User: Which surface of the target, a DUF1425 domain-containing protein, does this 93-residue minibinder cover?

Target: MRRTCLALAAVALLAGCATPPPAPGSAASKVVTMGQLDNIEVGQMRVARENGFLTVNVALNNTGRSNQTLYYRFAWLGNDGFPVADEESWKTLPLYGKQAKYLPAIAPTPKATDFRLEVHTR

Starting binder: DPRDLDVRLTYTASDGSRIEAEFRQRGDRYRLELRDASGRLLPFKASLSRTISLPVSEDDVDDYVAILRELKRRAPSDVRFQYLLDGEVREVD

Predicted starting complex, target first:
Amino acid sequence: MRRTCLALAAVALLAGCATPPPAPGSAASKVVTMGQLDNIEVGQMRVARENGFLTVNVALNNTGRSNQTLYYRFAWLGNDGFPVADEESWKTLPLYGKQAKYLPAIAPTPKATDFRLEVHTR
Amino acid sequence: DPRDLDVRLTYTASDGSRIEAEFRQRGDRYRLELRDASGRLLPFKASLSRTISLPVSEDDVDDYVAILRELKRRAPSDVRFQYLLDGEVREVD
């Protein structure tokens, strides 16, 4: 006997949860580390195209009690996975113990369709 | 295209872990991407020049230099491989 009860149960589970924004993709597939990142979590990543430009917002969490300084830069890539912009300089992001921050970025060219976020600590 | 190249290799690091390396060239555009066995990104470089300088740390420099040596053997002779350790650029020989 075919029933739509399974579909109704799935809808009920969605309706029963808070309406969180859907994850647009895996952050782990875009974040590159130089060595091990102790007590740093990559959280939700949002990617959109606004006015023809790729925009990125990545949550970074210091899950430890010690203050850390992250060094980061974005690499902007085209449809074929190759660079479409010059290499960015390293920037700093201080994260106090237990602090979370969102890291915003806008591609410097409308040709960018993908990115990598390079991160390391000292 | 004579300037187009794809090199893939698997390297076993000193701790026994596996690293997948992919070096790609399209004309004068270059890309080096490394991943662990789970697919997590490791050092990455995208370059618009013939010089590929991979940032490394003291904990992993020996393994990444070995990978860069193998890539240098397979890449065109005019591509330079370097590594950046503690702000100092060094050539891969």

Advisor: It covers a face of strands bearing the target's Val32, Met34, Leu77 and Arg116, along with the target loop from Asp80 to Glu87. All structures and outcomes here come from computation, so they are plausible predictions that no measurement has confirmed.

User: What does the first round's swap, R31A, do?

Advisor: Binder Arg31 hydrogen-bonds to the backbone of target Gly81, rests against Gly81 and Phe82, and lies near the target's similarly charged Arg116. Alanine is predicted to weaken binding, so the parent sequence, meaning the best design so far, stays. No reliable pose emerges, but a methyl group presumably cannot reach that target loop.

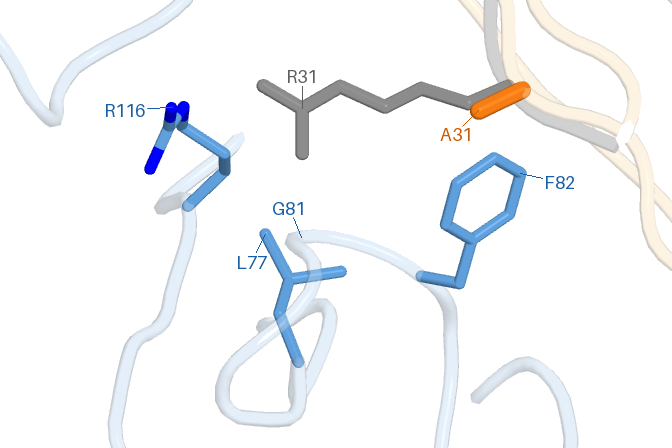
R31A laid onto the earlier pose, with the old side chain gray, the new one orange, and target Leu77, Gly81, Phe82 and Arg116 blue. Each close-up shows one of several predicted models, with close polar atoms joined by dashes; the discussion ignores those that don't recur across predictions.

User: What about P43Q?

Advisor: Pro43, in the binder's fourth strand, only grazes target Val32 and Thr33. The swap brings a large predicted gain and enters the parent sequence. Gln43 itself just brushes Val32, but binder Arg24 and Arg35 gain hydrogen bonds to the backbones of target Asp80 and Ser29, and binder Arg40 meets target Ala28. Binder Lys45 loses its salt bridge to target Glu87. Proline suits strands poorly, so removing it may let the surrounding residues settle.

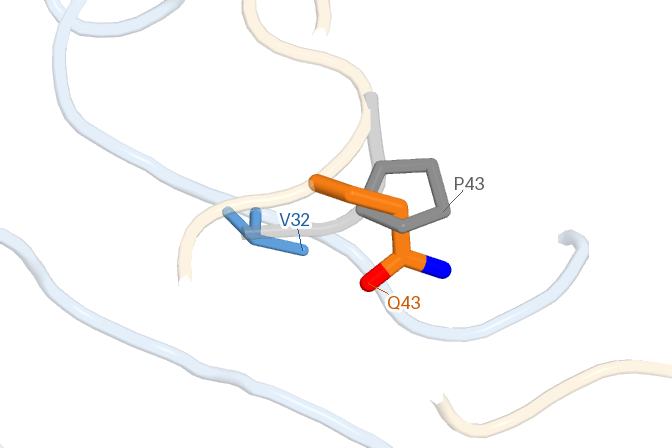
P43Q beside target Val32, with the old binder laid onto the new pose.

User: And F44W?

Advisor: Binder Phe44, on the same strand, sits against target Leu77 and Arg116. Tryptophan underperforms badly in silico and is dropped. It also reaches target Val32, Ala75 and Glu118, but the binder shifts and its Glu33 loses a salt bridge to target Arg116. The bigger ring probably fits only by displacing the binder.

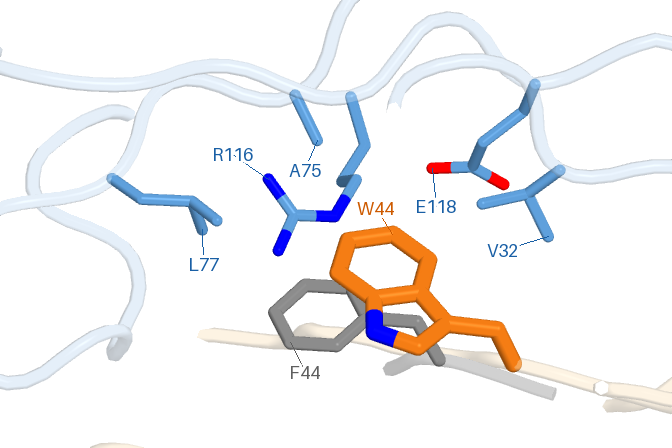
F44W among target Val32, Ala75, Leu77, Arg116 and Glu118.

User: How does R31E fare?

Advisor: Binder Arg31 still holds target Gly81 and Phe82, close to Arg116. Reversing its charge is computed to be strongly unfavorable, and arginine stays. The variant cannot be placed with confidence. Glutamate might complement target Arg116, but the loop contacts seem to matter more.

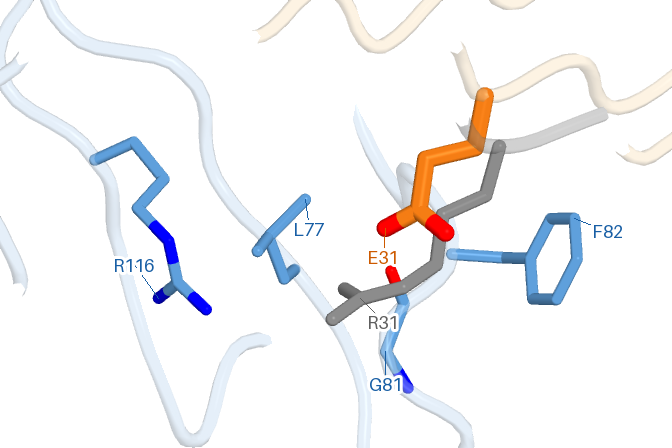
R31E with target Leu77, Gly81, Phe82 and Arg116.

User: What happens with R31Q and S38G together?

Advisor: Binder Arg31 has those same contacts, while Ser38, in a binder loop, skims target Pro21 and Pro22. The pair gives a large predicted loss and is discarded. Gln31 keeps the hydrogen bond to target Gly81 and the Phe82 contact, and Gly38 skims only Pro21. The pose moves, breaking polar links from binder Arg24, Glu33 and Arg35. The Gly81 bond alone may be insufficient, though the glycine could share the blame.

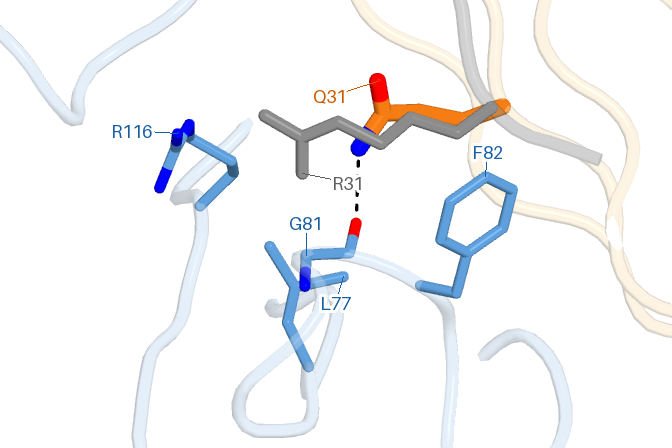
R31Q with target Leu77, Gly81, Phe82 and Arg116.

User: What about L41V?

Advisor: Leu41, in a binder loop, lies along target Ser29 through Val32 and shares a backbone hydrogen bond with target Ala28. Predicted binding is sharply reduced, so the parent sequence stands. Valine retains only Val32, and binder Arg35 and Arg40 let go of target Ser29 and Ala28. It is probably too short to span this stretch.

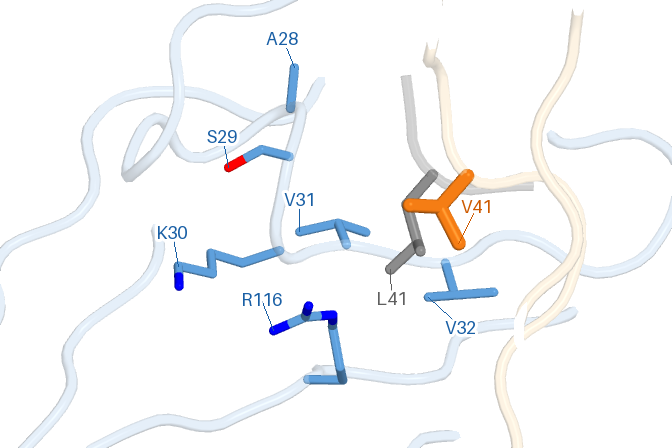
L41V with target Ala28 through Val32 and Arg116.

User: And R29K with P55V?

Advisor: Binder Arg29, in the third strand, forms a salt bridge with target Asp80 and touches Phe82. Binder Pro55, in the fifth, touches target Met34. The pair outperforms the parent sequence in silico, and both swaps are carried forward. In a shifted pose, Lys29 keeps arginine's contacts and adds target Pro83, while Val55 covers target Met34, Trp90 and His120. Binder Gln43 and Leu48 reach target Met34 and Ala85, and the bridge to target Glu87 returns, though the contacts gained with P43Q go. Valine's liking for strands and its wider nonpolar contact may help, but neither swap is tested alone.

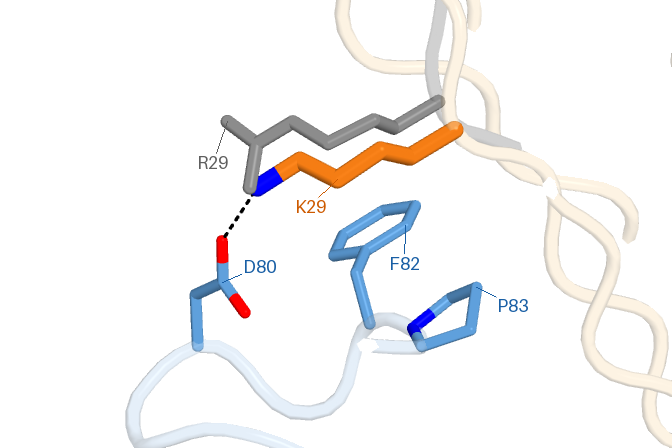
R29K with target Asp80, Phe82 and Pro83.

User: What do R31L and L48T do?

Advisor: Binder Arg31 engages target Gly81 and Phe82, and the binder's loop residue Leu48 covers target Pro83 and Ala85. Together the swaps are predicted to weaken binding greatly, and neither is kept. Leu31 touches Phe82 but has no side-chain donor for Gly81, and Thr48 makes no lasting contact. The binder moves, losing its salt bridge to target Asp80. Either swap could loosen the hold on this loop.

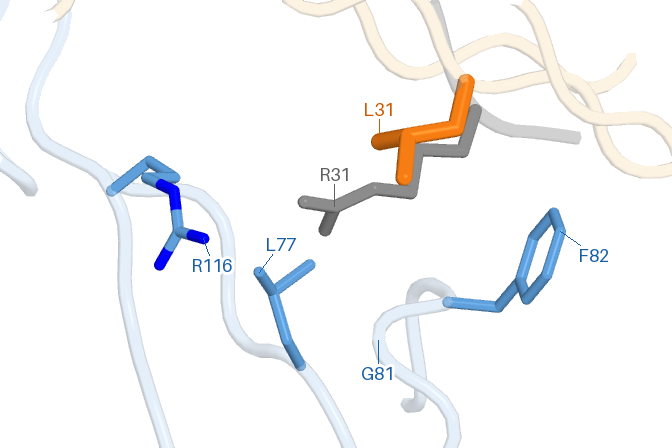
R31L with target Leu77, Gly81, Phe82 and Arg116.

User: How about V55L with D60F?

Advisor: Binder Val55 contacts target Met34, Trp90 and His120, while Asp60, in a binder loop, grazes target Gly35. This round is a predicted loss, leaving the parent sequence in place. Leu55 has the same partners as valine, and Phe60 finds no steady one. The contacts do not explain the loss.

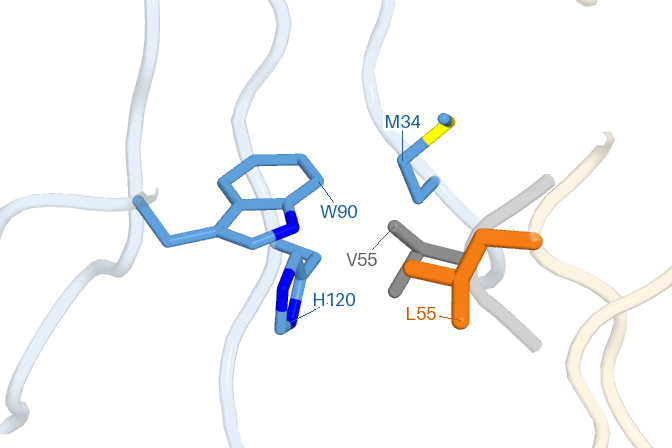
V55L with target Met34, Trp90 and His120.

User: What does Q43A do?

Advisor: Binder Gln43 now leans on target Met34. Alanine is computed to be unfavorable and is set aside. It only brushes target Val32, and the shifted binder gains contacts around target Ala28 to Lys30 while losing some at Pro83 and Ala85. Glutamine may therefore offer more than the absence of proline.

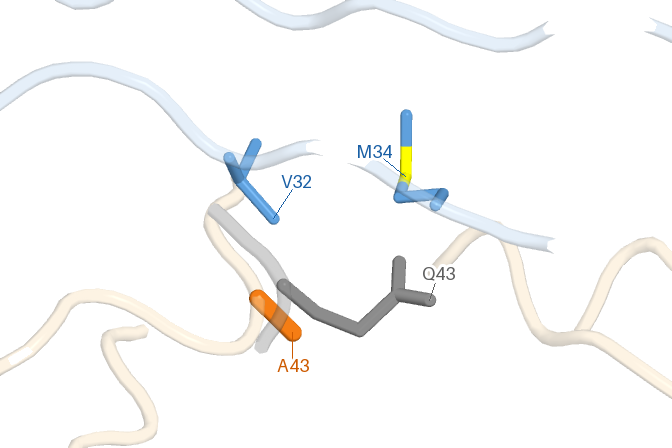
Q43A with target Val32 and Met34.

User: And Q43A combined with A46S?

Advisor: Binder Gln43 touches target Met34, and Ala46, further along that binder strand, touches target Pro83. The combination underperforms in silico and is not adopted. Ala43 has only glancing contact with target Val32 and Met34, while Ser46 keeps Pro83. Since Q43A loses by itself, it is the likelier cause.

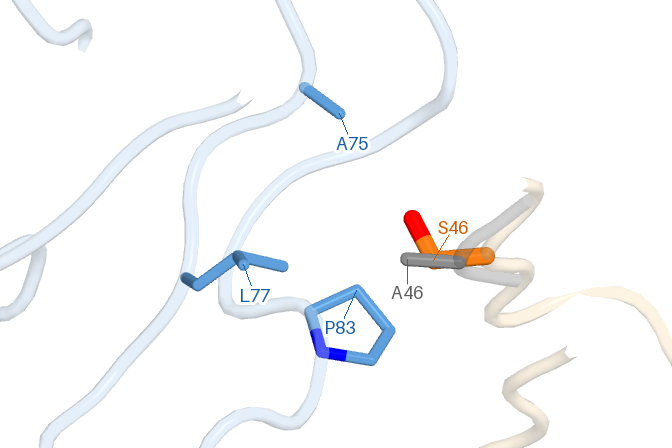
A46S with target Ala75, Leu77 and Pro83.

User: What about R90H?

Advisor: Arg90, in the binder's seventh strand, has no stable contact with the target. Predicted binding is essentially unchanged, and the parent sequence keeps arginine. Histidine makes no stable contact either, which probably explains the indifference.

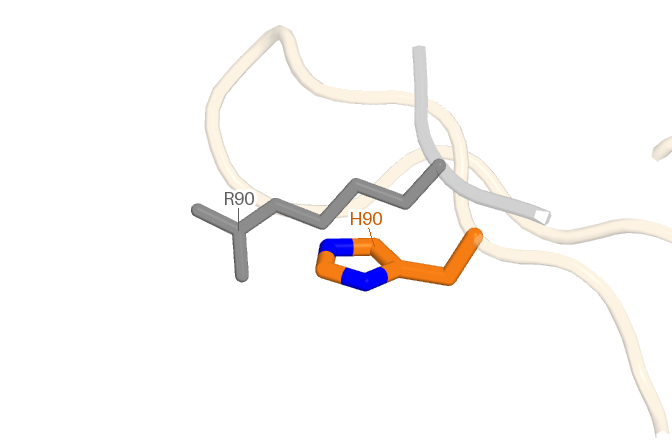
R90H, with no target residue close enough to draw.

User: How do R24F and R40K fare?

Advisor: Binder Arg24, in the second strand, rests on target Phe82, and the binder's loop residue Arg40 skims target Pro22. The pair is computed to be about neutral and is not carried forward. Phe24 keeps the Phe82 contact, Lys40 has no regular partner, and binder Phe44 picks up target Val32. Both swaps seem tolerated, unless their effects cancel.

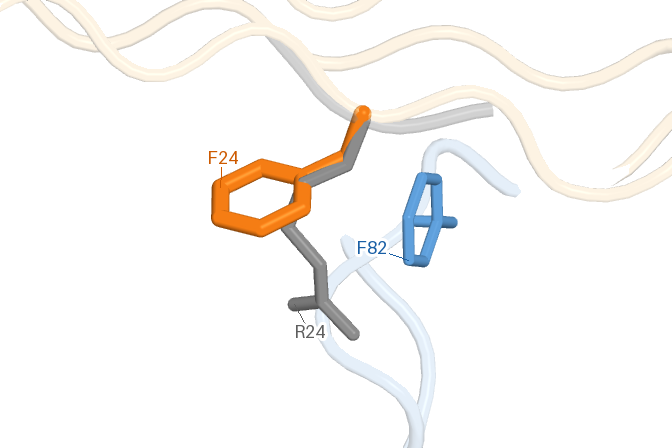
R24F beside target Phe82.

User: And R40I?

Advisor: Binder Arg40 has just that light touch on target Pro22. Isoleucine produces a large predicted loss and is rejected. There is no dependable pose to explain it. Given the lysine result, this loop may prefer a flexible, positive side chain to a branched, nonpolar one.

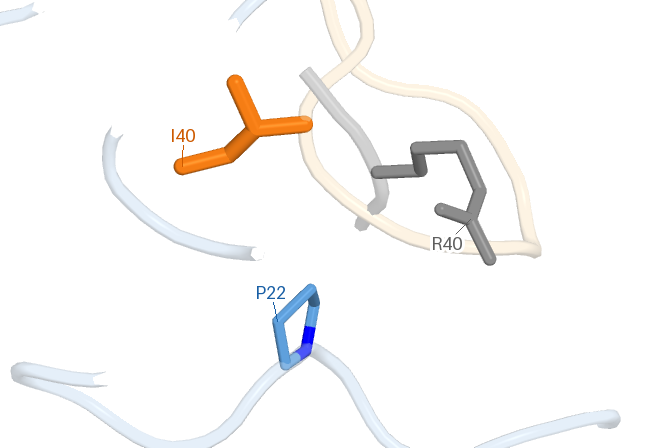
R40I laid onto the earlier pose, beside target Pro22.

User: What about F44W with D60N?

Advisor: Binder Phe44 now sits on target Ala75, Leu77 and Arg116, and binder Asp60 grazes target Gly35. Predicted binding is greatly reduced, so neither swap stays. Trp44 adds target Val32, Asn60 has no steady partner, and binder Lys29 loses target Pro83. Tryptophan is the main suspect, given its result alone in an earlier parent sequence.

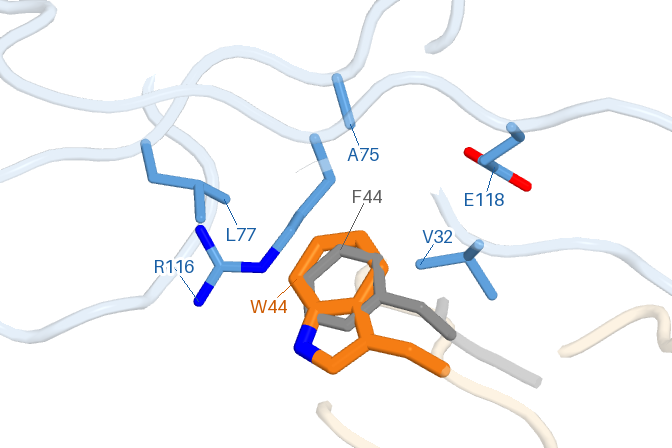
F44W with target Val32, Ala75, Leu77, Arg116 and Glu118.

User: What do L41F and A46S do?

Advisor: Binder Leu41 at this point touches only target Val32, and binder Ala46 touches target Pro83. The pair is predicted to strengthen binding and joins the parent sequence. Phe41 spans target Val32 and Arg116, while Ser46 keeps Pro83. Binder Phe44 gains Val32, and binder Lys45 trades target Glu87 for Glu118. An aromatic ring against arginine is a plausible source of the gain, but serine's share cannot be separated.

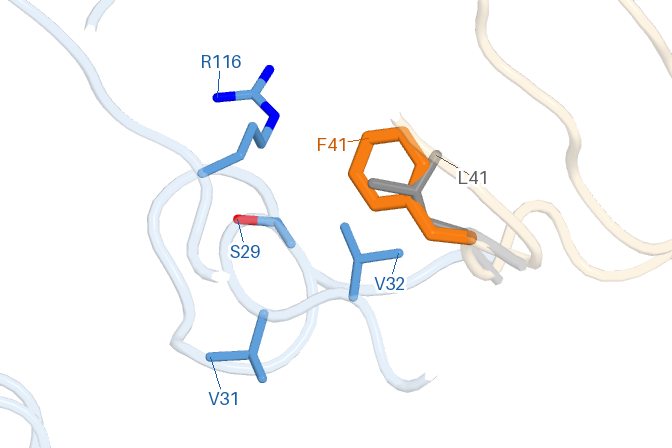
L41F with target Ser29, Val31, Val32 and Arg116.

User: And R24Y?

Advisor: Binder Arg24 still rests on target Phe82. Tyrosine is computed to be highly unfavorable, so arginine remains. Tyr24 keeps that contact, but binder Arg31 no longer lies snugly against target Gly81. Phenylalanine appears tolerated here in an earlier round, so the hydroxyl or the changed surrounding sequence may matter more than the ring.

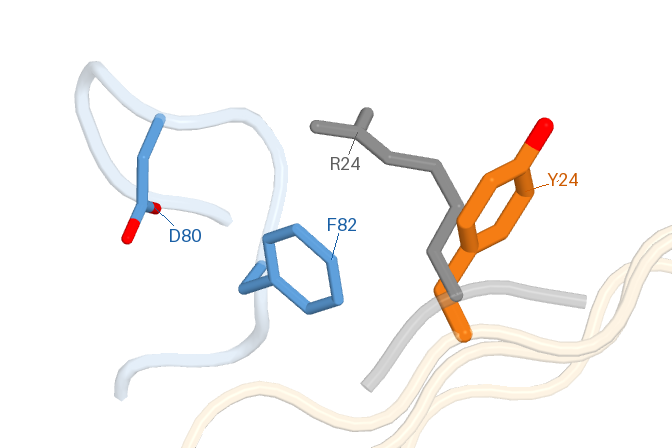
R24Y with target Asp80 and Phe82.

User: Which design is best overall?

Advisor: The one carrying R29K, L41F, P43Q, A46S and P55V. It shows a large predicted gain over the start, with a confidently modelled interface.

Final binder: DPRDLDVRLTYTASDGSRIEAEFRQRGDKYRLELRDASGRFLQFKSSLSRTISLVVSEDDVDDYVAILRELKRRAPSDVRFQYLLDGEVREVD

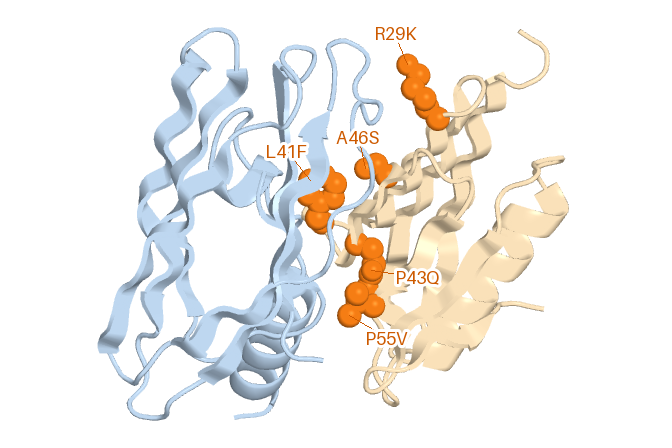
The whole final complex, with the target pale blue, the binder pale orange and side chains that differ from the start as orange spheres.

User: What does this target want from a binder?

Advisor: At the target's loop from Asp80 to Ala85, the predictions favor long, positive side chains: binder Arg31 for the Gly81 backbone, Lys29 for Asp80, and Arg24 against Phe82. A small residue at binder position 46 and leucine at 48 cover target Pro83.

On the target's strands, they favor nonpolar side chains of suitable size: binder Phe41 and Phe44 over target Val32, Leu77 and Arg116, and binder Val55 by target Met34, Trp90 and His120. Glutamine is preferred to proline or alanine at binder position 43. The support for binder Lys29, Phe41, Ser46 and Val55 comes only from paired swaps.

In the binder, the predictions argue against replacing Arg31, and against tryptophan at 44, valine at 41, isoleucine at 40 or tyrosine at 24. As binder Trp44 suggests, touching more of the target need not improve a design.